Interviewer: What is the starting design, and how does it sit?

Designer: It is a nanobody against an O-methyltransferase domain-containing protein from Lophotrochozoa. All structures and outcomes here are model predictions, with no binding measurements behind them.

Interviewer: These are the sequences, each numbered sequentially rather than by an antibody scheme.

Target: GVFTGMSAMGIALVLPEDGKLVALDINDDYANIGRPFWKKAGVDKKINFIKGPALESLNKLINDGESGTFDFAFIDADKINYDNYYEACLKLVRSGGIIAIDNTLWDGRVYDPTANDTTTNIIRRLNEKILKDERVYVSLLVIGDGTTLCFKK

Nanobody: EVQLVESGGGLVQPGGSLRLSCAASGSISIIEIMAWYRQAPGKGRELVAGIERDGSTLYADSVKGRFTISRDNAKNTLYLQMNSLRPEDTAVYYCAFLVQRGSPFSASAYWGQGTLVTVSS

Predicted structure:
């Protein structure tokens, strides 16, 4: 079937009226084209879009007292910082909220024993960390290049 | 990879009409948004008109009633009919597509190279 809605907009539409999501992306082209349509749908205030590298922006949210105030986080930014993004999003997302991490299969390289580049090792180690992380329930969606859903306890 | 090519720009007198086209080529998955943006000299890009996957449309207030966006889904082609053109409509017009990247959480943005519309006596 056909997917319904845009990535950030689709999630924002199903959140409650006061719902909040944070989306981390390597570039802002998606947000620049999408924002007028988010406004039309009435969900623009629910979406906190952060262009990567984003760690300073996430830390500012935490320092400003925004911990536990987000319902959903989406991570599709620079891979080198994925562990830092995961930890920051765990602080920002409320209990019962969801962290979605894209590209967690990395073209299959994470299960290829001959792939030893830095990016592959970062994703591999993050996947192992998340699997053992008692703070979340985990589901891997085998769509695109892998999307890992972490349901914060 | 998707490539967008605009056509139909040109010089036209105030009150005239032009029809812009934007043809998409390449491997195209689900297109979430098709839109026209414009950029006048010294200004940022602004939305002119857009059409969403469900067919609903959005127009800038400055063009409502004068411009009509439409599409041919079979050809992945976007159109903009521009009537009652004014000098302030002079700009480079860009088409933009948001296309899903497989994950429902991700989309890729594609821009055309632009087509110049000049409205002057």
């Amino acid at each position: 079937g056909v997917f319904t809605g845009m990535s950030a907009m689709g999630i924002a539409l199903v959140l409650p009226e006061d719902g909040k999501l944070v989306a981390l992306d390597i570039n802002d082209d998606y947000a620049n084209i999408g924002r007028p349509f988010w406004k039309k749908a009435g969900v623009d205030k629910k979406i906190n879009f952060i262009k990567g590298p984003a760690l300073e922006s996430l830390n500012k949210l935490i320092n400003d007292g925004e911990s536990g105030t987000f319902d959903f986080a989406f991570i599709d930014a620079d891979k080198i910082n994925y562990d830092n993004y995961y930890e920051a999003c765990l602080k920002l997302v409320r209990s019962g909220g969801i962290i979605a991490i894209d590209n967690t299969l990395w073209d299959g390289r994470v299960y290829d024993p001959t792939a030893n580049d830095t990016t592959t090792n970062i994703i591999r180690r993050l996947n192992e960390k998340i699997l053992k992380d008692e703070r979340v329930y985990v589901s891997l969606l085998v769509i695109g290049d892998g999307t890992t859903l972490c349901f914060k306890k | 990879e998707v490539q967008l090519v605009e056509s139909g720009g040109g010089l036209v007198q105030p009150g005239g009409s032009l029809r812009l086209s934007c043809a998409a080529s390449g491997s195209i998955s689900i297109i979430e948004i098709m839109a026209w943006y414009r950029q006048a000299p010294g200004k940022g890009r602004e939305l002119v008109a857009g059409i969403e996957r469900d067919g609903s449309t959005l127009y800038a207030d400055s063009v409502k009633g004068r411009f009509t966006i439409s599409r041919d889904n079979a050809k992945n082609t976007l159109y903009l009919q521009m009537n009652s053109l004014r000098p302030e409509d002079t700009a480079v017009y860009y088409c933009a597509f948001l296309v899903q990247r497989g994950s429902p959480f991700s989309a890729s943005a594609y821009w055309g190279q632009g087509t110049l519309v000049t409205v002057s006596s």

Designer: The binder's framework and CDR2 lie against a helical stretch carrying target Ile33, Pro36, Phe37 and Lys40. CDR3 reaches past target Tyr30 to hydrophobic strand residues and the acidic Asp76 and Asp102.

Interviewer: The first step makes binder mutations Glu32→Tyr in CDR1 and Leu98→Phe in CDR3. What happens?

Designer: Glu32 grazes target Gly5, Met6 and Ser7, while Leu98 packs against target Tyr30 and Ile33. The pair scores below the parent. Tyr32 only brushes Met6, and Phe98 loses Tyr30. Neighboring contacts also go, so the rings may fit poorly.

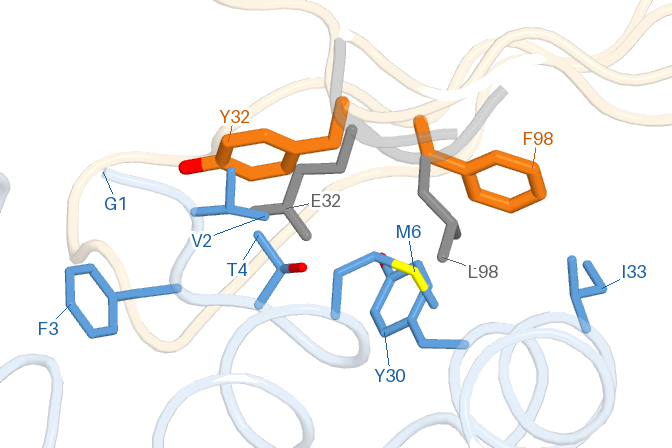
Glu32→Tyr and Leu98→Phe near target Met6, Tyr30 and Ile33, with old side chains gray, new ones orange and target residues blue. Here and below, any dashes link polar atoms that lie close in one sampled model; the text goes by what most predictions agree on, which may be fewer bonds.

Interviewer: What about Ile30→His with Leu98→His?

Designer: Ile30, in CDR1, has no stable contact, and Leu98 rests on target Tyr30 and Ile33. This is predicted to be strongly deleterious. No reliable pose emerges. A polar ring may suit the hydrophobic site at 98 badly, though either mutation could be responsible.

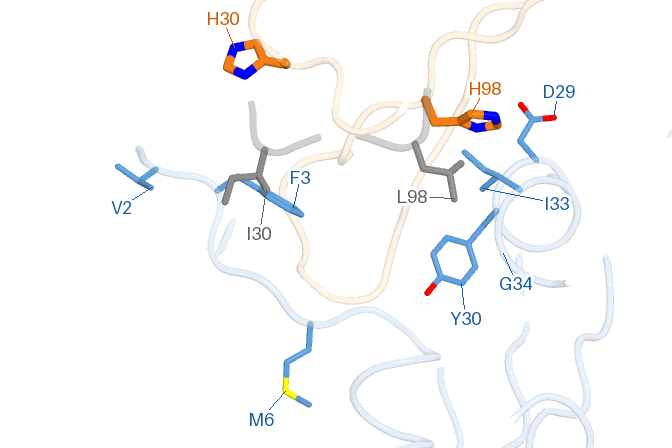
Ile30→His and Leu98→His near target Val2, Phe3, Tyr30 and Ile33.

Interviewer: And Glu52→Phe with Ala107→Phe?

Designer: Glu52, in CDR2, lies on target Phe37 and forms a salt bridge with Lys40. Ala107, in CDR3, touches target Tyr30. The combination is computed to be unfavorable. Phe52 adds target Met9 and Phe107 adds Ser7, but the salt bridge disappears, as do hydrogen bonds from binder Gln100 and Ser106. Those losses may outweigh the added packing.

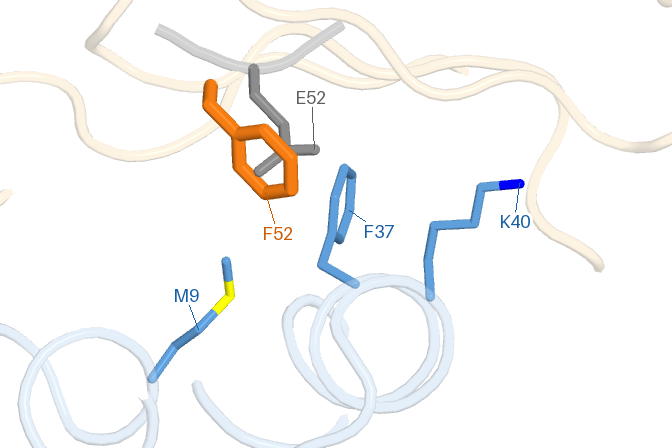
Glu52→Phe beside target Met9, Phe37 and Lys40.

Interviewer: How do Arg53→Tyr and Ser103→Gly fare?

Designer: Arg53, in CDR2, skims target Thr4 and Gly5; Ser103, in CDR3, skims Asp102, Ile143 and Thr147. Together they are predicted to be neutral. Tyr53 finds no lasting partner and Gly103 stays marginal, suggesting that neither position contributes much here.

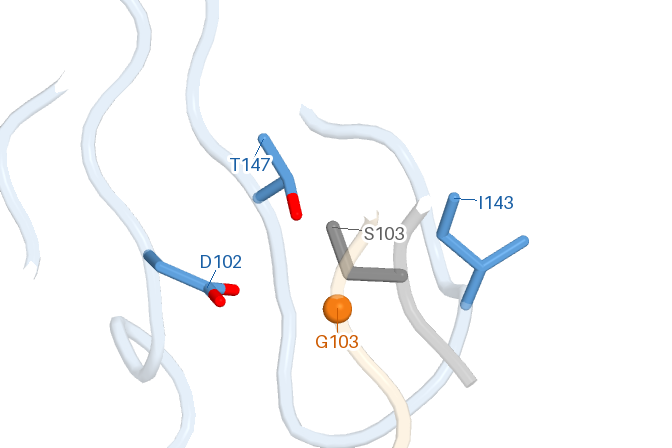
Ser103→Gly near target Asp102, Ile143 and Thr147.

Interviewer: Does Phe97→Tyr matter?

Designer: This CDR3 residue makes no consistent target contact. The variant scores level with the parent. Tyr97 makes none either, so its hydroxyl presumably has nothing on the target to bond with.

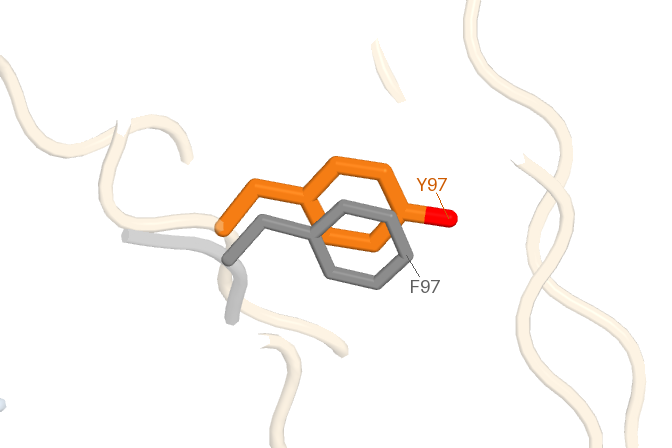
Phe97→Tyr, with no target residue close enough to draw.

Interviewer: What comes of Glu52→Trp with Ser106→His?

Designer: Glu52 pairs with target Lys40, while Ser106, in CDR3, touches target Phe74 and hydrogen-bonds to Asp102. The result scores below the parent. Trp52 covers target Met9, Phe37 and Lys40 without supplying a charge. His106 bonds to target Asp76, and binder Arg101 loses its salt bridge there. Losing both ion pairs is a plausible cause.

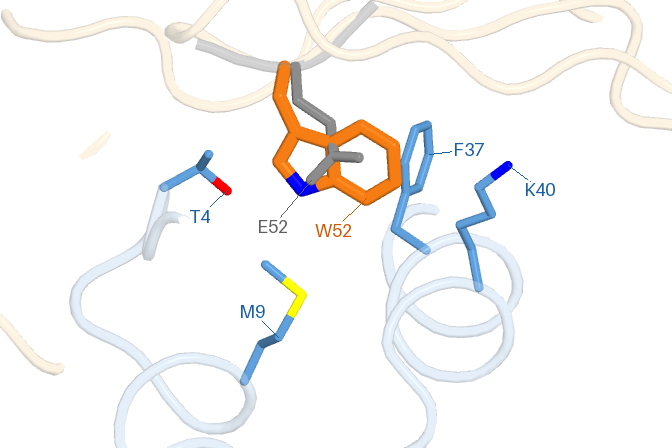
Glu52→Trp beside target Met9, Phe37 and Lys40.

Interviewer: And Leu98→Trp alone?

Designer: Leu98 sits against target Tyr30 and Ile33. The mutation is computed to be unfavorable. Trp98 keeps both and even reaches target Ser7, so the contacts do not explain the result. The ring may simply be too bulky.

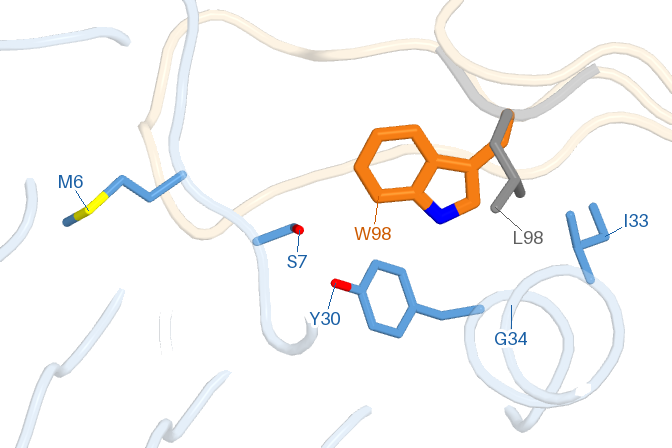
Leu98→Trp near target Ser7, Tyr30 and Ile33.

Interviewer: What about Leu98→Arg with Phe105→Ser?

Designer: Leu98 has those same partners, and Phe105, in CDR3, nestles among target Ile11, Phe72, Phe74, Thr147 and Leu149. The variant scores far below the parent. It has no dependable pose, probably because two hydrophobic anchors become polar at once.

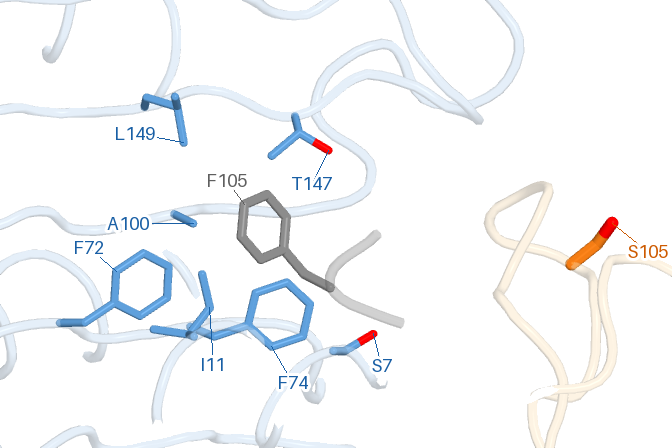
Phe105→Ser laid onto the parent's pose, near target Ile11, Phe72, Phe74 and Leu149.

Interviewer: How does Thr57→Trp do?

Designer: Thr57, in CDR2, hydrogen-bonds to target Lys40 through its backbone. The swap is predicted to be neutral. Trp57 keeps that bond, which likely depends little on the side chain.

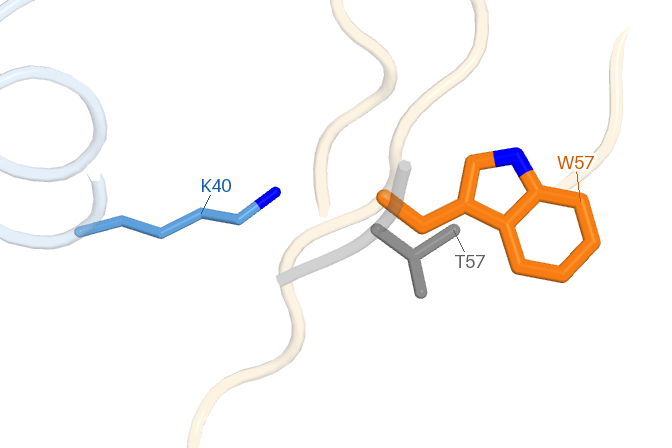
Thr57→Trp beside target Lys40.

Interviewer: And Gln100→Arg?

Designer: Binder Gln100, in CDR3, hydrogen-bonds to the backbone of target Gly5. The computed effect is negligible. Arg100 merely brushes target Thr4, Gly5 and Met6, while binder Pro104 gains Met6. The original bond appears dispensable.

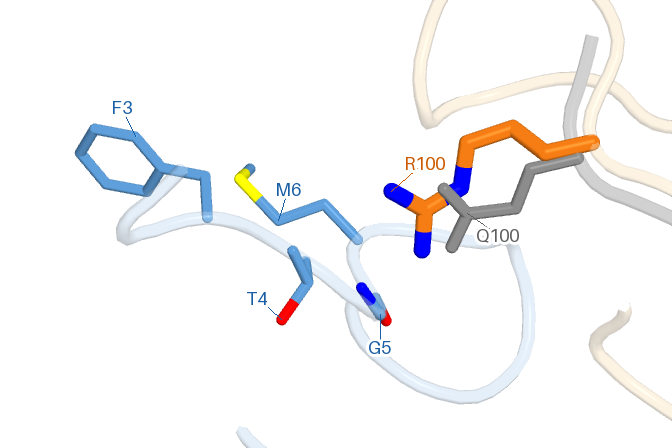
Gln100→Arg near target Phe3, Thr4, Gly5 and Met6.

Interviewer: What happens with Ser106→Gly and Ala107→Phe?

Designer: Ser106 contacts target Phe74 and Asp102, and Ala107 touches Tyr30. The pair is computed to be favorable and becomes the parent. Gly106 makes only glancing contacts, Phe107 spans target Ser7 and Tyr30, and binder Glu32 gains a hydrogen bond to Ser7. Glycine may let the loop seat the ring. Phe107 also appeared in the unfavorable pairing with Phe52, so its benefit, if any, depends on context.

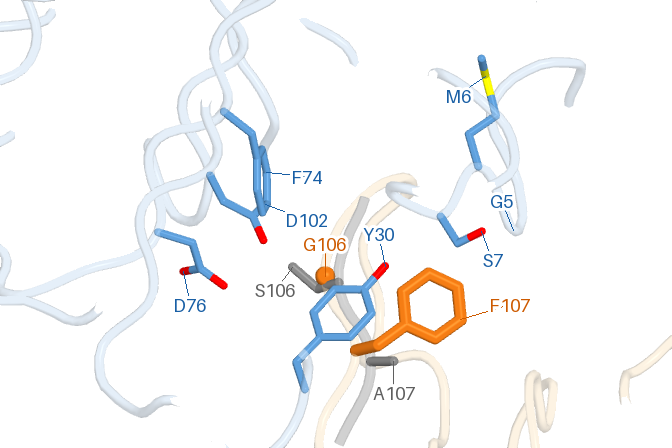
Ser106→Gly and Ala107→Phe near target Ser7, Tyr30, Phe74 and Asp102.

Interviewer: What does the binder's Ile33→Val do?

Designer: This CDR1 residue now touches target Ile33 and Phe37. The variant scores about even with the parent and is not kept. Val33 retains Phe37, and binder Leu98 regains target Ile33, perhaps compensating for the shorter side chain.

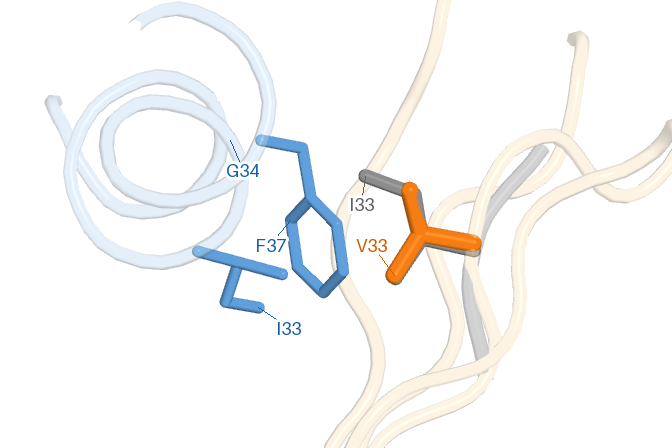
Binder Ile33→Val near target Ile33, Gly34 and Phe37.

Interviewer: And Leu98→Gly with Phe107→Met?

Designer: In this parent, both residues lean on target Tyr30, and Phe107 also meets Ser7. The change is predicted to be highly deleterious. The pose shifts, Gly98 has no steady partner, and Met107 lies on target Met6 instead. Giving up both contacts with Tyr30 probably unseats the loop.

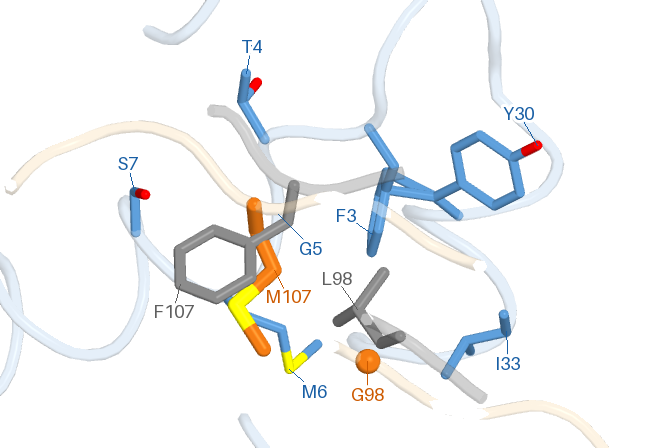
Leu98→Gly and Phe107→Met near target Met6, Ser7, Tyr30 and Ile33.

Interviewer: What about Leu98→Ile?

Designer: Leu98 currently packs against target Tyr30. This mutation scores above the parent and is carried forward. Ile98 engages both Tyr30 and target Ile33, while binder Ala35, Pro104 and Ala109 gain packing. Branching nearer the backbone seems to improve the fit without adding bulk.

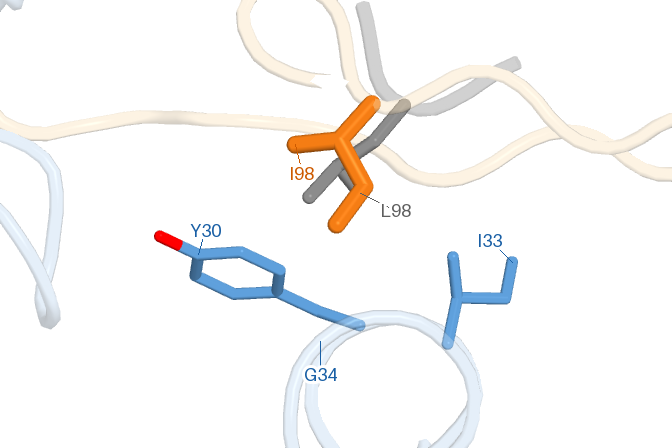
Leu98→Ile beside target Tyr30, Ile33 and Gly34.

Interviewer: How do Ile98→Thr and Phe105→Met compare?

Designer: Ile98 meets target Tyr30 and Ile33, and Phe105 fills the pocket around target Phe72 and Phe74, now also touching Met6 and Ala100. The pair is computed to be unfavorable. Thr98 keeps its partners, but Met105 holds none. That points toward the lost aromatic ring, although the mutations are not separated.

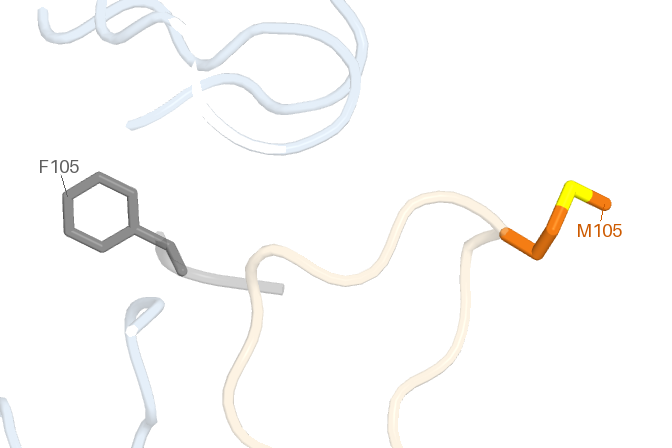
Phe105→Met, with the parent laid onto the new pose and no target residue close enough to draw.

Interviewer: And Ala109→Gly?

Designer: Ala109, in CDR3, rests against target Asp29 and Tyr30. Removing its methyl group is predicted to be beneficial, giving a new parent. Gly109 only grazes the helix, and binder Gln100 gains a hydrogen bond to the backbone of target Phe3. Extra room or backbone freedom may help the loop settle.

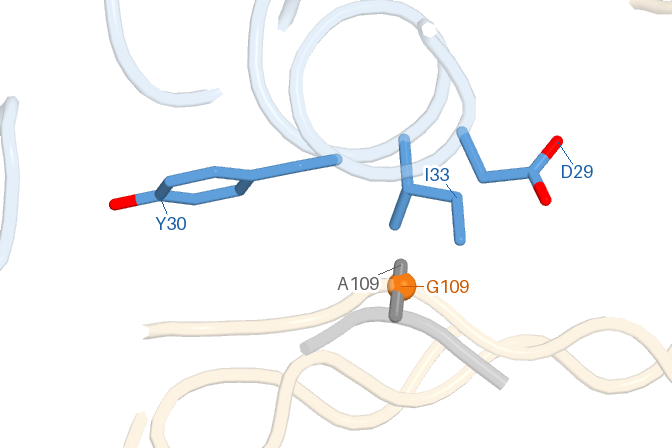
Ala109→Gly near target Asp29, Tyr30 and Ile33.

Interviewer: What about binder Ile33→Arg with Phe105→Ser?

Designer: Binder Ile33 contacts target Phe37, and Phe105 occupies its hydrophobic pocket. The variant scores far below the parent. Arg33 still touches Phe37, but Ser105 bonds to target Asp102 instead of filling the pocket. The pose moves, binder Glu52 loses its salt bridge, and binder Lys64 approaches the like-charged target Lys40. An emptied pocket is a likely cause, though the arginine may contribute.

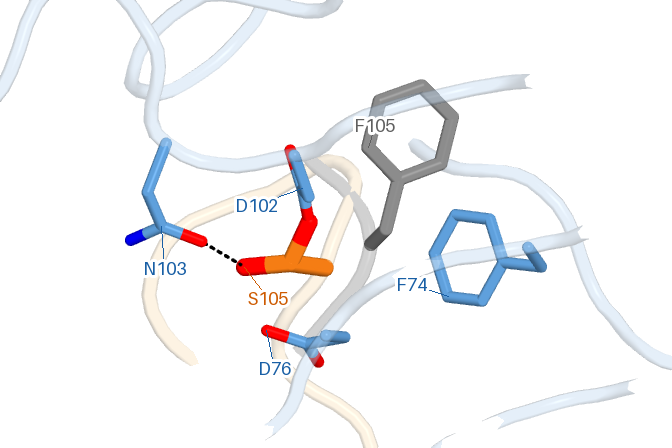
Phe105→Ser, with the parent laid onto the new pose, near target Phe74, Asp76 and Asp102.

Interviewer: Which design comes out best overall?

Designer: The one carrying Leu98→Ile, Ser106→Gly, Ala107→Phe and Ala109→Gly, all in CDR3. It scores far above the start, with a confidently predicted interface.

Its sequence is: EVQLVESGGGLVQPGGSLRLSCAASGSISIIEIMAWYRQAPGKGRELVAGIERDGSTLYADSVKGRFTISRDNAKNTLYLQMNSLRPEDTAVYYCAFIVQRGSPFGFSGYWGQGTLVTVSS

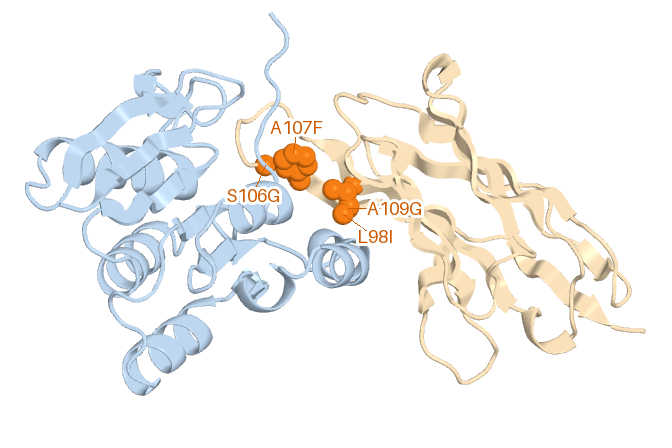
The whole final complex, with the target pale blue, the binder pale orange and the mutated side chains as orange spheres.

Interviewer: So what does this target want from a binder?

Designer: The predictions favor hydrophobic anchors of the right shape: binder Phe105 in the pocket around target Phe72 and Phe74, Ile98 against target Tyr30 and Ile33, and Phe107, paired with Gly106, across target Ser7 and Tyr30. Glycine is also preferred to alanine at binder position 109.

The favored design keeps binder Tyr37, Leu47, Leu58 and Trp111 along the helical stretch, with Glu52 opposite target Lys40 and Arg101 opposite Asp76 and Asp102. Binder positions 53, 57, 97, 100 and 103 tolerate the substitutions tried.

The predictions argue against tryptophan at 98. With less certainty, because those mutations came in pairs, they also disfavor other rings, polar residues or glycine there, replacing Phe105, and trading Glu52 for an aromatic.